The surface this antibody covers is made of two helical stretches, a loop that runs from one of them into a strand, and a loop near the N-terminus. It belongs to a SUI1 domain-containing protein from Nosematidae, and the sequence here may be just one domain of it. Every structure and every effect on binding below comes from computation, not from measurement.

Target: MENGLSEQEIKLIKIKVQHVRNKKITKIENIPSGDCDRVLDILKKKMACGGSKHADGTIQIQGDKTHTDIVNIIKTLVEGCRVEMNGRVS

Starting antibody Fv: VH: EVQLVQSGRGLVRPGGSLRLSCAASGFTISDSSMSWVRQGPGMGLEWVSTILSLVDLTYYVDSVKGRFTISRDNSKDTLFLHMTSLRAEDTAVYYCAKLSRSEEGVYYFDSWGQGTLVTVSS VL: DIVMTQSPSTLSASVGDRVTITCRASQSIYFFLAWYQQKPGKAPKLLMYKASTLHTGVPSRFSGSGSGTEFTLTISSLQTDDFATYYCQKIGIRQFTFGPGTKVEIK

This is the structural model for those sequences.
């Protein structure tokens, strides 16, 4: 069949702030595994913060980064994605 | 109106150096990813290099890595390609191009400069 | 690495003909494909992206279709202005691969 547009081929990357006792972290979910190292390295440098990655495509970085250009940075770095943050998809 | 106006042609010997420029108007160059694309005599199009907006990342086709450097001067809205160790196979018309991003996170070249002929010969 | 091919290499047609150009990718690129038109001595111009979305100002006689590994560009009624070389391109963020081009000559 010729259904050429499948939403399973577009990654929905999710950005959430999580509160952990006395600190905030920003979690970025569904980053393709081949992009994780590059995305993490750029976010740490651009945001001047620490961070880590997990095998499931989740990246965490220190602090609440939802008021930065994080959505646009991820869109620049990850092919074939849309980004959800604060209930809004872009 | 988006316009990209490129520097004039260059003639260099093998091993030489040349810097191409591409002046942007109708948009702020730092807001868009930018690329160089070249076309050898009688040949098709070949992507050469990209500089991403927002981040300090650059990408190059393998044949030019270590020899070419893409850069921009945001205060002058100008893109550059600094070429060194030039070879005969680098002879081409070089186009600068502005990238646009689709909602699905892919880029395409929506505006092109007029082209700059670079000839590398003895 | 993704290899892009196009067929035919050269096509001769008359004004008013329906023209179809094929582009093939060596592996699935979903709908991540653009088409460009280039006239002799001129820079390329974007015709469409995402396989079938027309760029602003492109005449409606141009259409695109396909997904995965096979894509077509169709000109429903060829005009004299359509004499050009047409390139497909795998679109992305870091690497951009062009097809070899299809030259459309007016018979």
């Amino acid at each position: 069949m010729e259904n050429g547009l499948s939403e399973q081929e577009i990654k929905l990357i999710k950005i959430k702030v999580q509160h952990v006792r006395n600190k905030k972290i920003t979690k970025i979910e569904n980053i393709p595994s081949g992009d994780c190292d590059r995305v993490l390295d750029i976010l740490k440098k651009k945001m001047a913060c620490g961070g880590s990655k997990h095998a499931d495509g989740t990246i965490q970085i220190q602090g609440d980064k939802t008021h930065t250009d994080i959505v646009n940075i991820i869109k620049t770095l990850v092919e074939g994605c849309r980004v959800e943050m604060n209930g809004r998809v872009s | 109106e988006v316009q990209l106006v490129q520097s004039g042609r260059g003639l260099v010997r093998p091993g030489g150096s040349l810097r191409l420029s591409c002046a942007a108007s109708g948009f702020t160059i730092s807001d868009s990813s930018m690329s160089w694309v070249r076309q050898g005599p009688g040949m098709g199009l070949e992507w050469v290099s990209t500089i991403l907006s927002l981040v300090d990342l650059t990408y190059y086709v393998d044949s030019v890595k270590g020899r070419f450097t893409i850069s921009r001067d945001n205060s002058k809205d100008t893109l550059f390609l600094h070429m060194t160790s030039l070879r005969a196979e680098d002879t081409a018309v070089y186009y600068c191009a502005k990238l646009s991003r689709s909602e699905e996170g892919v880029y395409y070249f929506d505006s092109w400069g007029q082209g700059t002929l670079v000839t590398v010969s003895s | 690495d993704i290899v892009m091919t196009q067929s035919p290499s050269t096509l001769s047609a008359s004004v008013g003909d329906r023209v179809t150009i094929t582009c093939r990718a060596s592996q699935s690129i979903y709908f991540f494909l653009a088409w460009y038109q280039q006239k002799p001595g001129k820079a390329p111009k974007l015709l469409m992206y995402k396989a079938s979305t027309l760029h602003t100002g492109v005449p409606s006689r141009f259409s695109g279709s396909g997904s995965g590994t096979e894509f077509t560009l169709t000109i429903s009624s060829l005009q004299t202005d359509d004499f050009a070389t047409y390139y497909c391109q795998k679109i992305g963020i870091r690497q951009f691969t062009f097809g070899p081009g299809t030259k459309v000559e007016i018979k």

Binder residues carry the prefix H: for the heavy chain or L: for the light chain, while target residues have no prefix. Numbering is sequential along each chain. Each mutant is built from, and compared with, the best design so far, called the incumbent.

Does Y to S at position L:30 help, hurt or make no difference? This CDR-L1 tyrosine only grazes the target's E9.

It is predicted to help, and the mutant becomes the incumbent. The serine brushes L5 and E9, so the contacts hardly explain the gain. Perhaps a small polar group sits more easily beside the N-terminal loop than a ring with little to do.

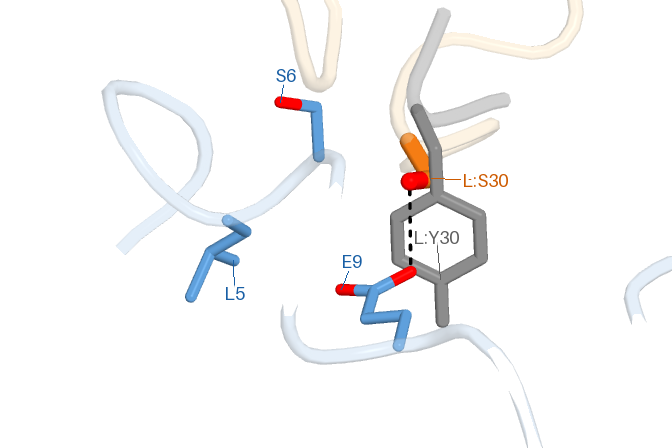
Y to S at position L:30 near L5, S6 and E9, with the old side chain in gray, the new one in orange and target residues in blue. Dashes in these pictures mark polar contacts in a single prediction; only those that persist from model to model count as bonds in the text.

With S to E at position H:53 and V to T at position H:106, would the complex be more or less stable? The serine, in CDR-H2, just reaches T76, and the valine, in CDR-H3, has no consistent target contact.

More stable, by prediction, and both changes carry forward. H:E53 rests against T76, while H:T106 skims E79 and G80. Nearby, H:R101 trades its hydrogen bond with the K75 backbone for one with N72, H:E103 gains a backbone hydrogen bond to K75, and H:L52 leaves T76. Glutamate's longer reach may improve the fit along this helix, but neither change can be credited alone.

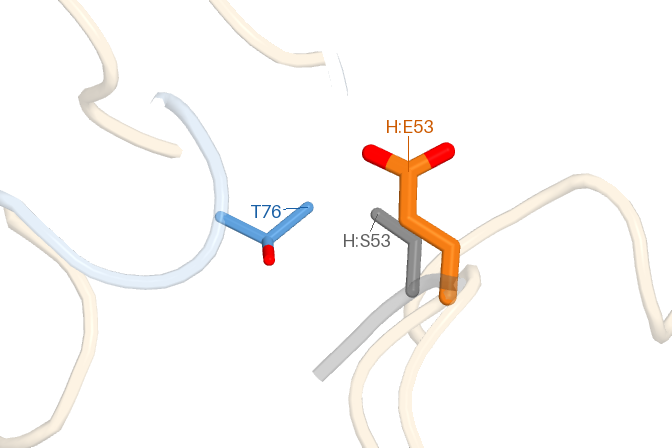
S to E at position H:53, beside the target's T76.

Is a mutant with L to Y at position H:54 and G to Y at position L:92 likely to gain or lose affinity? The CDR-H2 leucine lies against N72 and I73 and makes a backbone hydrogen bond to K46. The CDR-L3 glycine scarcely meets E79.

It is expected to lose a great deal, so the incumbent stays. H:Y54 keeps the K46 bond, contacts D69 and hydrogen-bonds to N72, but gives up I73. L:Y92 leans on E79. Losing the hydrophobic contact with I73 may be costly, although either tyrosine could be responsible.

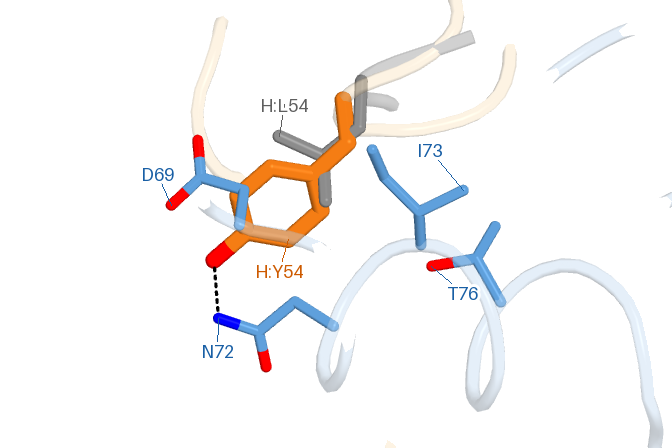
L to Y at position H:54, with the target's D69, N72, I73 and T76.

Are L to I at position H:57 and F to L at position L:31 together good or bad for binding? The CDR-H2 leucine touches R38 and I42, and the CDR-L1 phenylalanine covers N3, L5 and I10.

Very bad, as modelled, and neither is kept. H:I57 holds I42 but not R38, and L:L31 finds no lasting contact. The salt bridge from H:E104 to R82 disappears, as does the hydrogen bond from L:R94 to the L77 backbone. Both changes remove packing, so both may contribute.

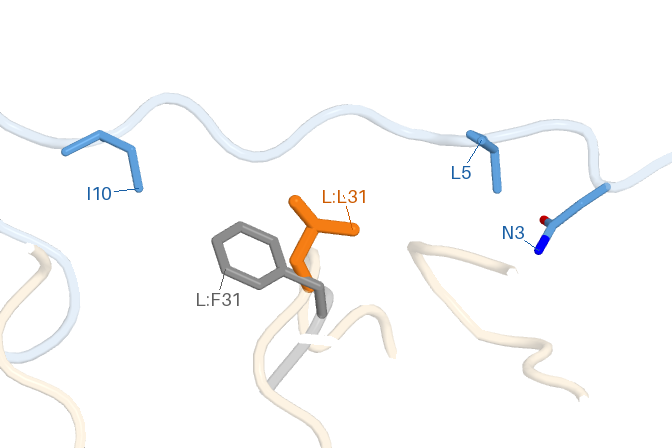
F to L at position L:31, with the target's N3, L5 and I10.

Can you tell whether F to N at position L:31, alone, makes the antibody bind more or less avidly than the incumbent? It replaces the same ring over N3, L5 and I10.

Far less avidly, in the prediction. The asparagine makes no stable contact, H:E103 and H:E104 lose their salt bridges with R82, and L:R94 loses its bond to L77. Since neither leucine nor asparagine engages this largely hydrophobic patch, it probably needs the breadth of an aromatic ring. H:L57 and L:F31 remain in the incumbent.

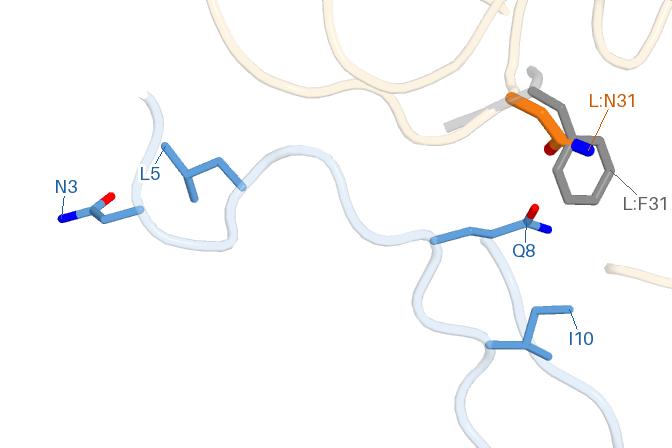
F to N at position L:31, with the target's N3, L5, Q8 and I10.

How would you rate E to H at position H:53 with Y to Q at position H:59: helpful, harmful or neutral? Both lie in CDR-H2, where the glutamate rests on T76 and the tyrosine grazes R38.

The pair is predicted to be very harmful and is dropped. H:H53 only brushes T76, and H:Q59 has no regular partner. H:R101 moves from N72 back to the K75 backbone, and H:E103 loses its bond to K75. New packing by H:L52 and H:V55 apparently cannot compensate, though the blame cannot be divided between the changes.

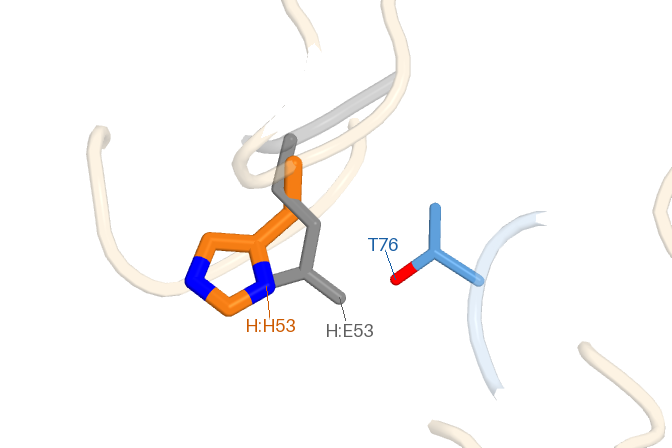
E to H at position H:53, beside the target's T76.

If F to Q at position L:32 goes into the binder, is the complex more or less stable? This CDR-L1 ring lies against G80.

Much less stable, according to the computation, so the phenylalanine stays. The mutant yields no reliable bound structure, leaving its contacts unknown. Glycine exposes the target's backbone, and a flat ring plausibly covers that better than a flexible polar side chain.

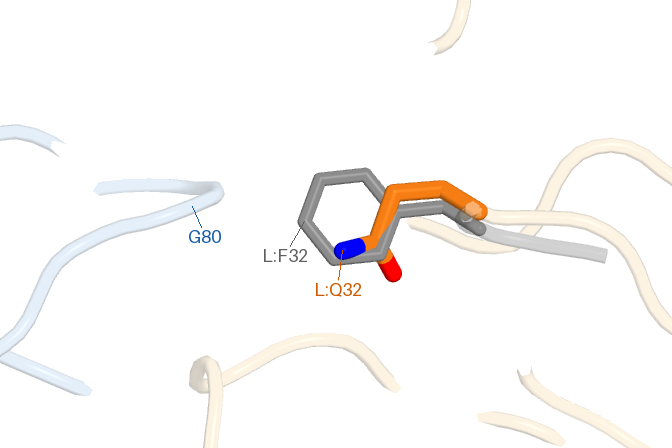
F to Q at position L:32, beside the target's G80.

Would you expect R to M at position H:101 to gain or lose affinity? This CDR-H3 arginine lies along N72 and K75 and hydrogen-bonds to N72.

A large loss is predicted, and the arginine is retained. Methionine keeps the K75 contact but lets go of N72. Further along the loop, H:E103 loses its salt bridge with R82, and H:E104 its backbone bond with G80. The arginine's polar tip may help position the whole loop, a job its hydrocarbon stem cannot do alone.

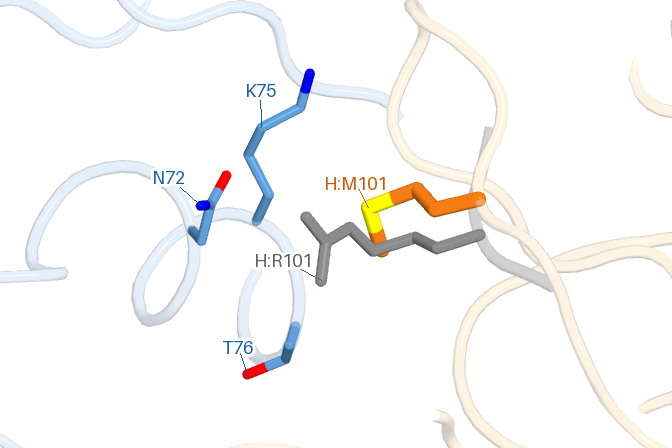
R to M at position H:101, with the target's N72, K75 and T76.

Is T to H at position H:106 good or bad for binding? The threonine makes only glancing contact with E79 and G80.

It is computed to be very bad and is discarded. Histidine presses against E79 and hydrogen-bonds to it, yet packing is lost between H:R101 and N72, H:E104 and R82, and L:F31 and N3. The larger side chain may win its local bond by displacing its neighbours.

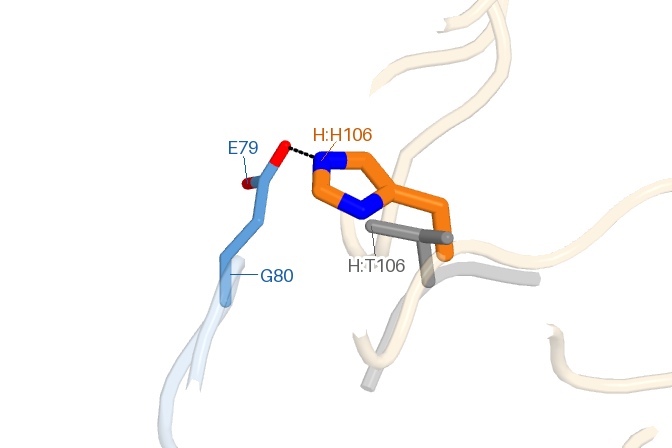
T to H at position H:106, with the target's E79 and G80.

Does G to V at position H:105 help, hurt or leave things alone? This CDR-H3 glycine lightly touches K75 and the stretch from V78 to C81.

It hurts predicted binding badly, and the incumbent stands. Valine contacts K75 and C81 and forms a backbone hydrogen bond with G80. However, H:R101 no longer packs against N72, H:E103 loses its K75 bond, and H:E104 loses its packing with R82. A branched side chain is probably too bulky for this enclosed spot.

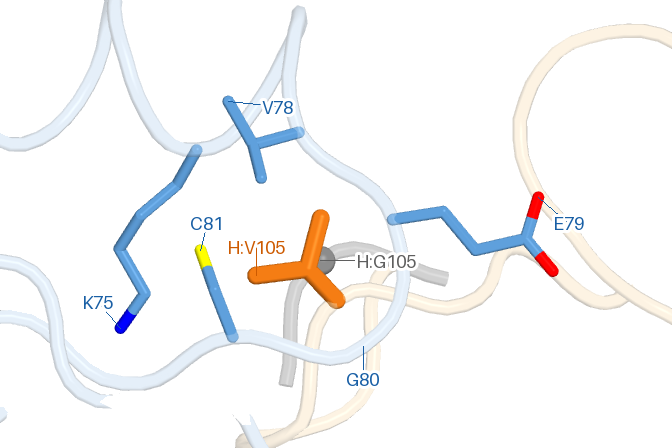
G to V at position H:105, with the target's K75 and V78 through C81.

Would T to L at position H:106 make the complex more or less stable? Again, the threonine being replaced just skims E79 and G80.

The modelled complex is much less stable, so threonine stays. Leucine settles against E79, but H:E104 loses its salt bridge with R82, L:F31 leaves N3, and L:I93 leaves T76. Polar histidine and nonpolar leucine both fare poorly, which points to size or shape as the likely problem.

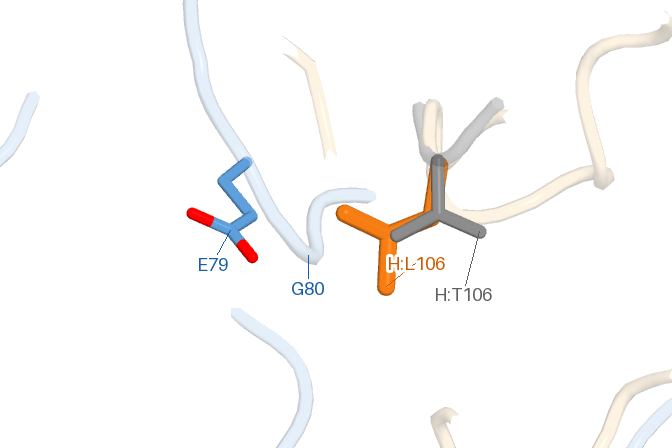
T to L at position H:106, with the target's E79 and G80.

Is L to Y at position H:54, on its own, likely to raise or lower affinity? The leucine sits on N72 and I73, with its backbone bonded to K46.

It lowers predicted affinity sharply and is not kept. Tyrosine again reaches D69 and bonds to N72 while abandoning I73, and H:E103 loses its links to K75 and R82. This change is therefore damaging even without L:Y92. The ring seems too large for the leucine's place on the helix.

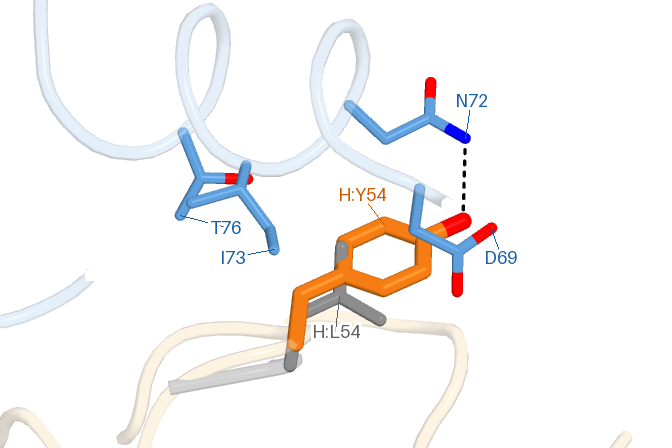
L to Y at position H:54, near the target's D69, N72, I73 and T76.

Would you say a mutant with G to N at position H:105 binds more or less avidly than the incumbent? The glycine is in faint contact with K75 and V78 through C81.

It is expected to bind far less avidly and is set aside. Asparagine hydrogen-bonds to the backbones of K75 and V78, contacts C81, and pairs its own backbone with G80. Yet H:R101, H:E103 and H:E104 suffer the same losses as with valine, suggesting that crowding outweighs the added bonds.

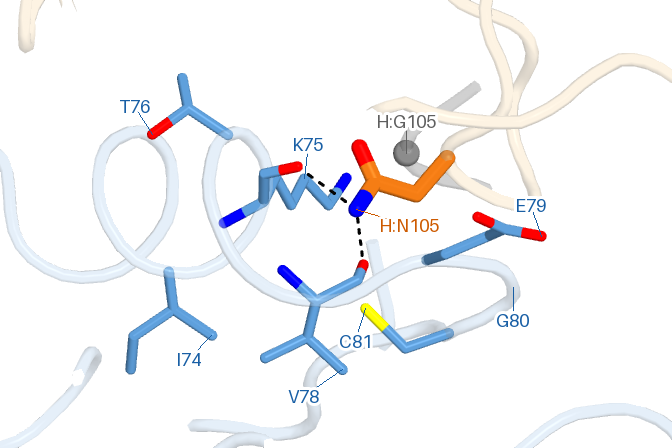
G to N at position H:105, with the target's K75, V78, G80, C81 and their neighbours.

Good or bad for binding: R to F at position H:101? The arginine runs alongside K75 and offers N72 a hydrogen bond.

Very bad, by prediction, and the incumbent is unchanged. No dependable binding arrangement emerges, so there are no new contacts to inspect. Taken with methionine, the result suggests that hydrophobic bulk cannot replace arginine's reach and hydrogen bonding.

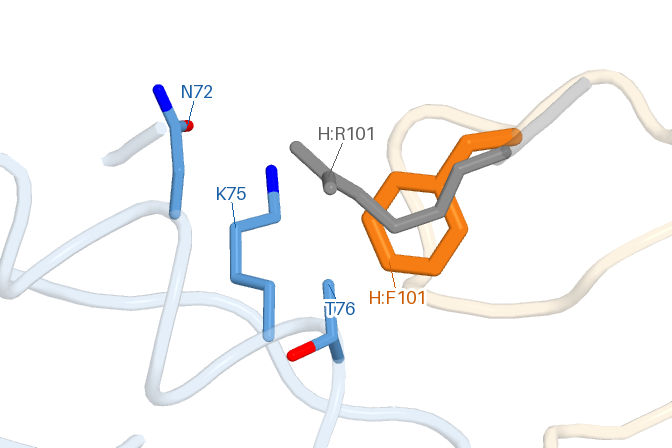
R to F at position H:101, with the target's N72, K75 and T76.

Is G to A at position H:105 helpful, harmful or neutral? Here a methyl group enters where glycine grazes K75 and V78 through C81.

It is predicted to help, and this mutant becomes the incumbent. Alanine nestles against K75 and makes the backbone hydrogen bond with G80, and the only loss is the contact between L:F31 and N3. Valine and asparagine make these same gains, but alanine appears small enough to do so without disturbing the rest of CDR-H3.

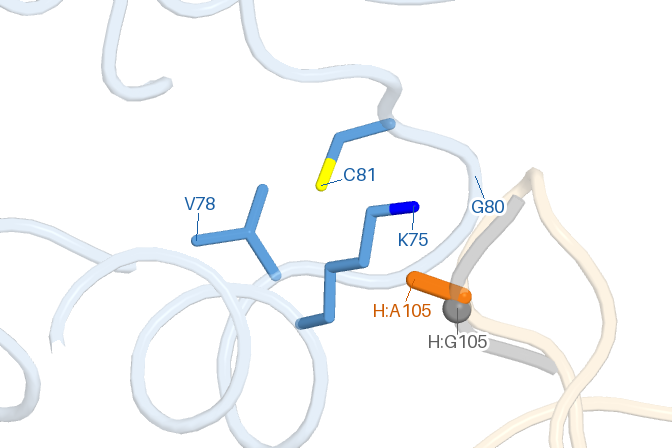
G to A at position H:105, with the target's K75, V78, G80 and C81.

With L to V at position H:54, is the complex more or less stable? In the incumbent, the leucine touches N72, I73 and T76, and its backbone bonds to K46.

About equally stable, as computed, so leucine stays. Valine keeps K46, I73 and T76, although neither it nor H:R101 now packs against N72. Compared with tyrosine, this suggests that a modest aliphatic side chain on I73 is what matters here.

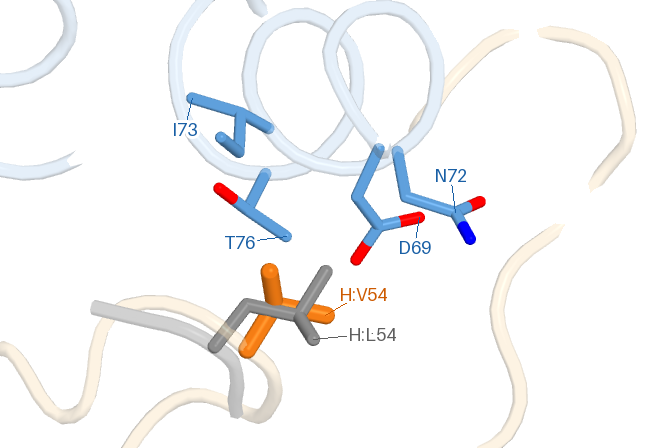
L to V at position H:54, with the target's D69, N72, I73 and T76.

The best design overall carries Y to S at position L:30, S to E at position H:53, G to A at position H:105 and V to T at position H:106. It is predicted to bind far better than the starting antibody, and its interface is modelled with confidence.

Final design: VH: EVQLVQSGRGLVRPGGSLRLSCAASGFTISDSSMSWVRQGPGMGLEWVSTILELVDLTYYVDSVKGRFTISRDNSKDTLFLHMTSLRAEDTAVYYCAKLSRSEEATYYFDSWGQGTLVTVSS VL: DIVMTQSPSTLSASVGDRVTITCRASQSISFFLAWYQQKPGKAPKLLMYKASTLHTGVPSRFSGSGSGTEFTLTISSLQTDDFATYYCQKIGIRQFTFGPGTKVEIK

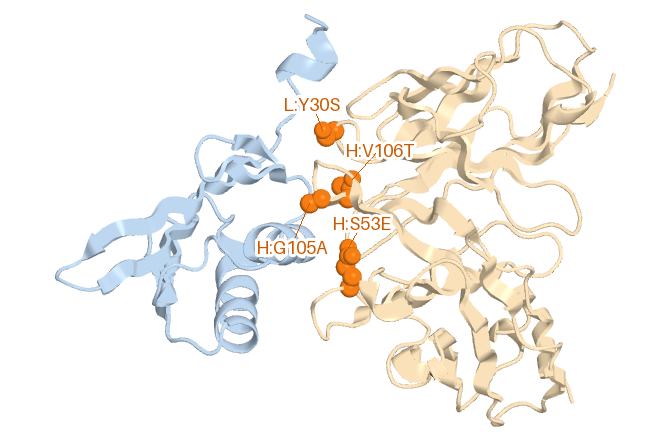
The whole final complex, with the target in pale blue, the binder in pale orange and the side chains that differ from the start as orange spheres.

Against this target, the predictions favor a CDR-H3 fitted closely to K75 and the segment from G80 to R82. That means arginine at H:101 to reach N72, glutamates at H:103 and H:104 beside R82, and backbone hydrogen bonds to G80 and C81. Alanine is the best residue tried at H:105, and compact threonine is preferred to histidine or leucine at H:106.

On the helices, they favor leucine or valine at H:54 over I73 and T76. Glutamate at H:53 also rests on T76, and H:V55 and H:L57 cover I42, though none of these three is tested alone. In the light chain, the preference is for serine at L:30 and aromatic rings at L:31 and L:32, against I10 and G80. CDR-L3 adds untested support: L:I93 lies along T76 through E79, while L:K90 and L:R94 form salt bridges with E79 and D35, respectively.

The predictions argue against removing those rings, making H:101 hydrophobic, or adding further bulk at H:54, H:105 or H:106. A new hydrogen bond at one position appears to be a poor trade when it loosens the hold of CDR-H3 on N72, K75 and R82.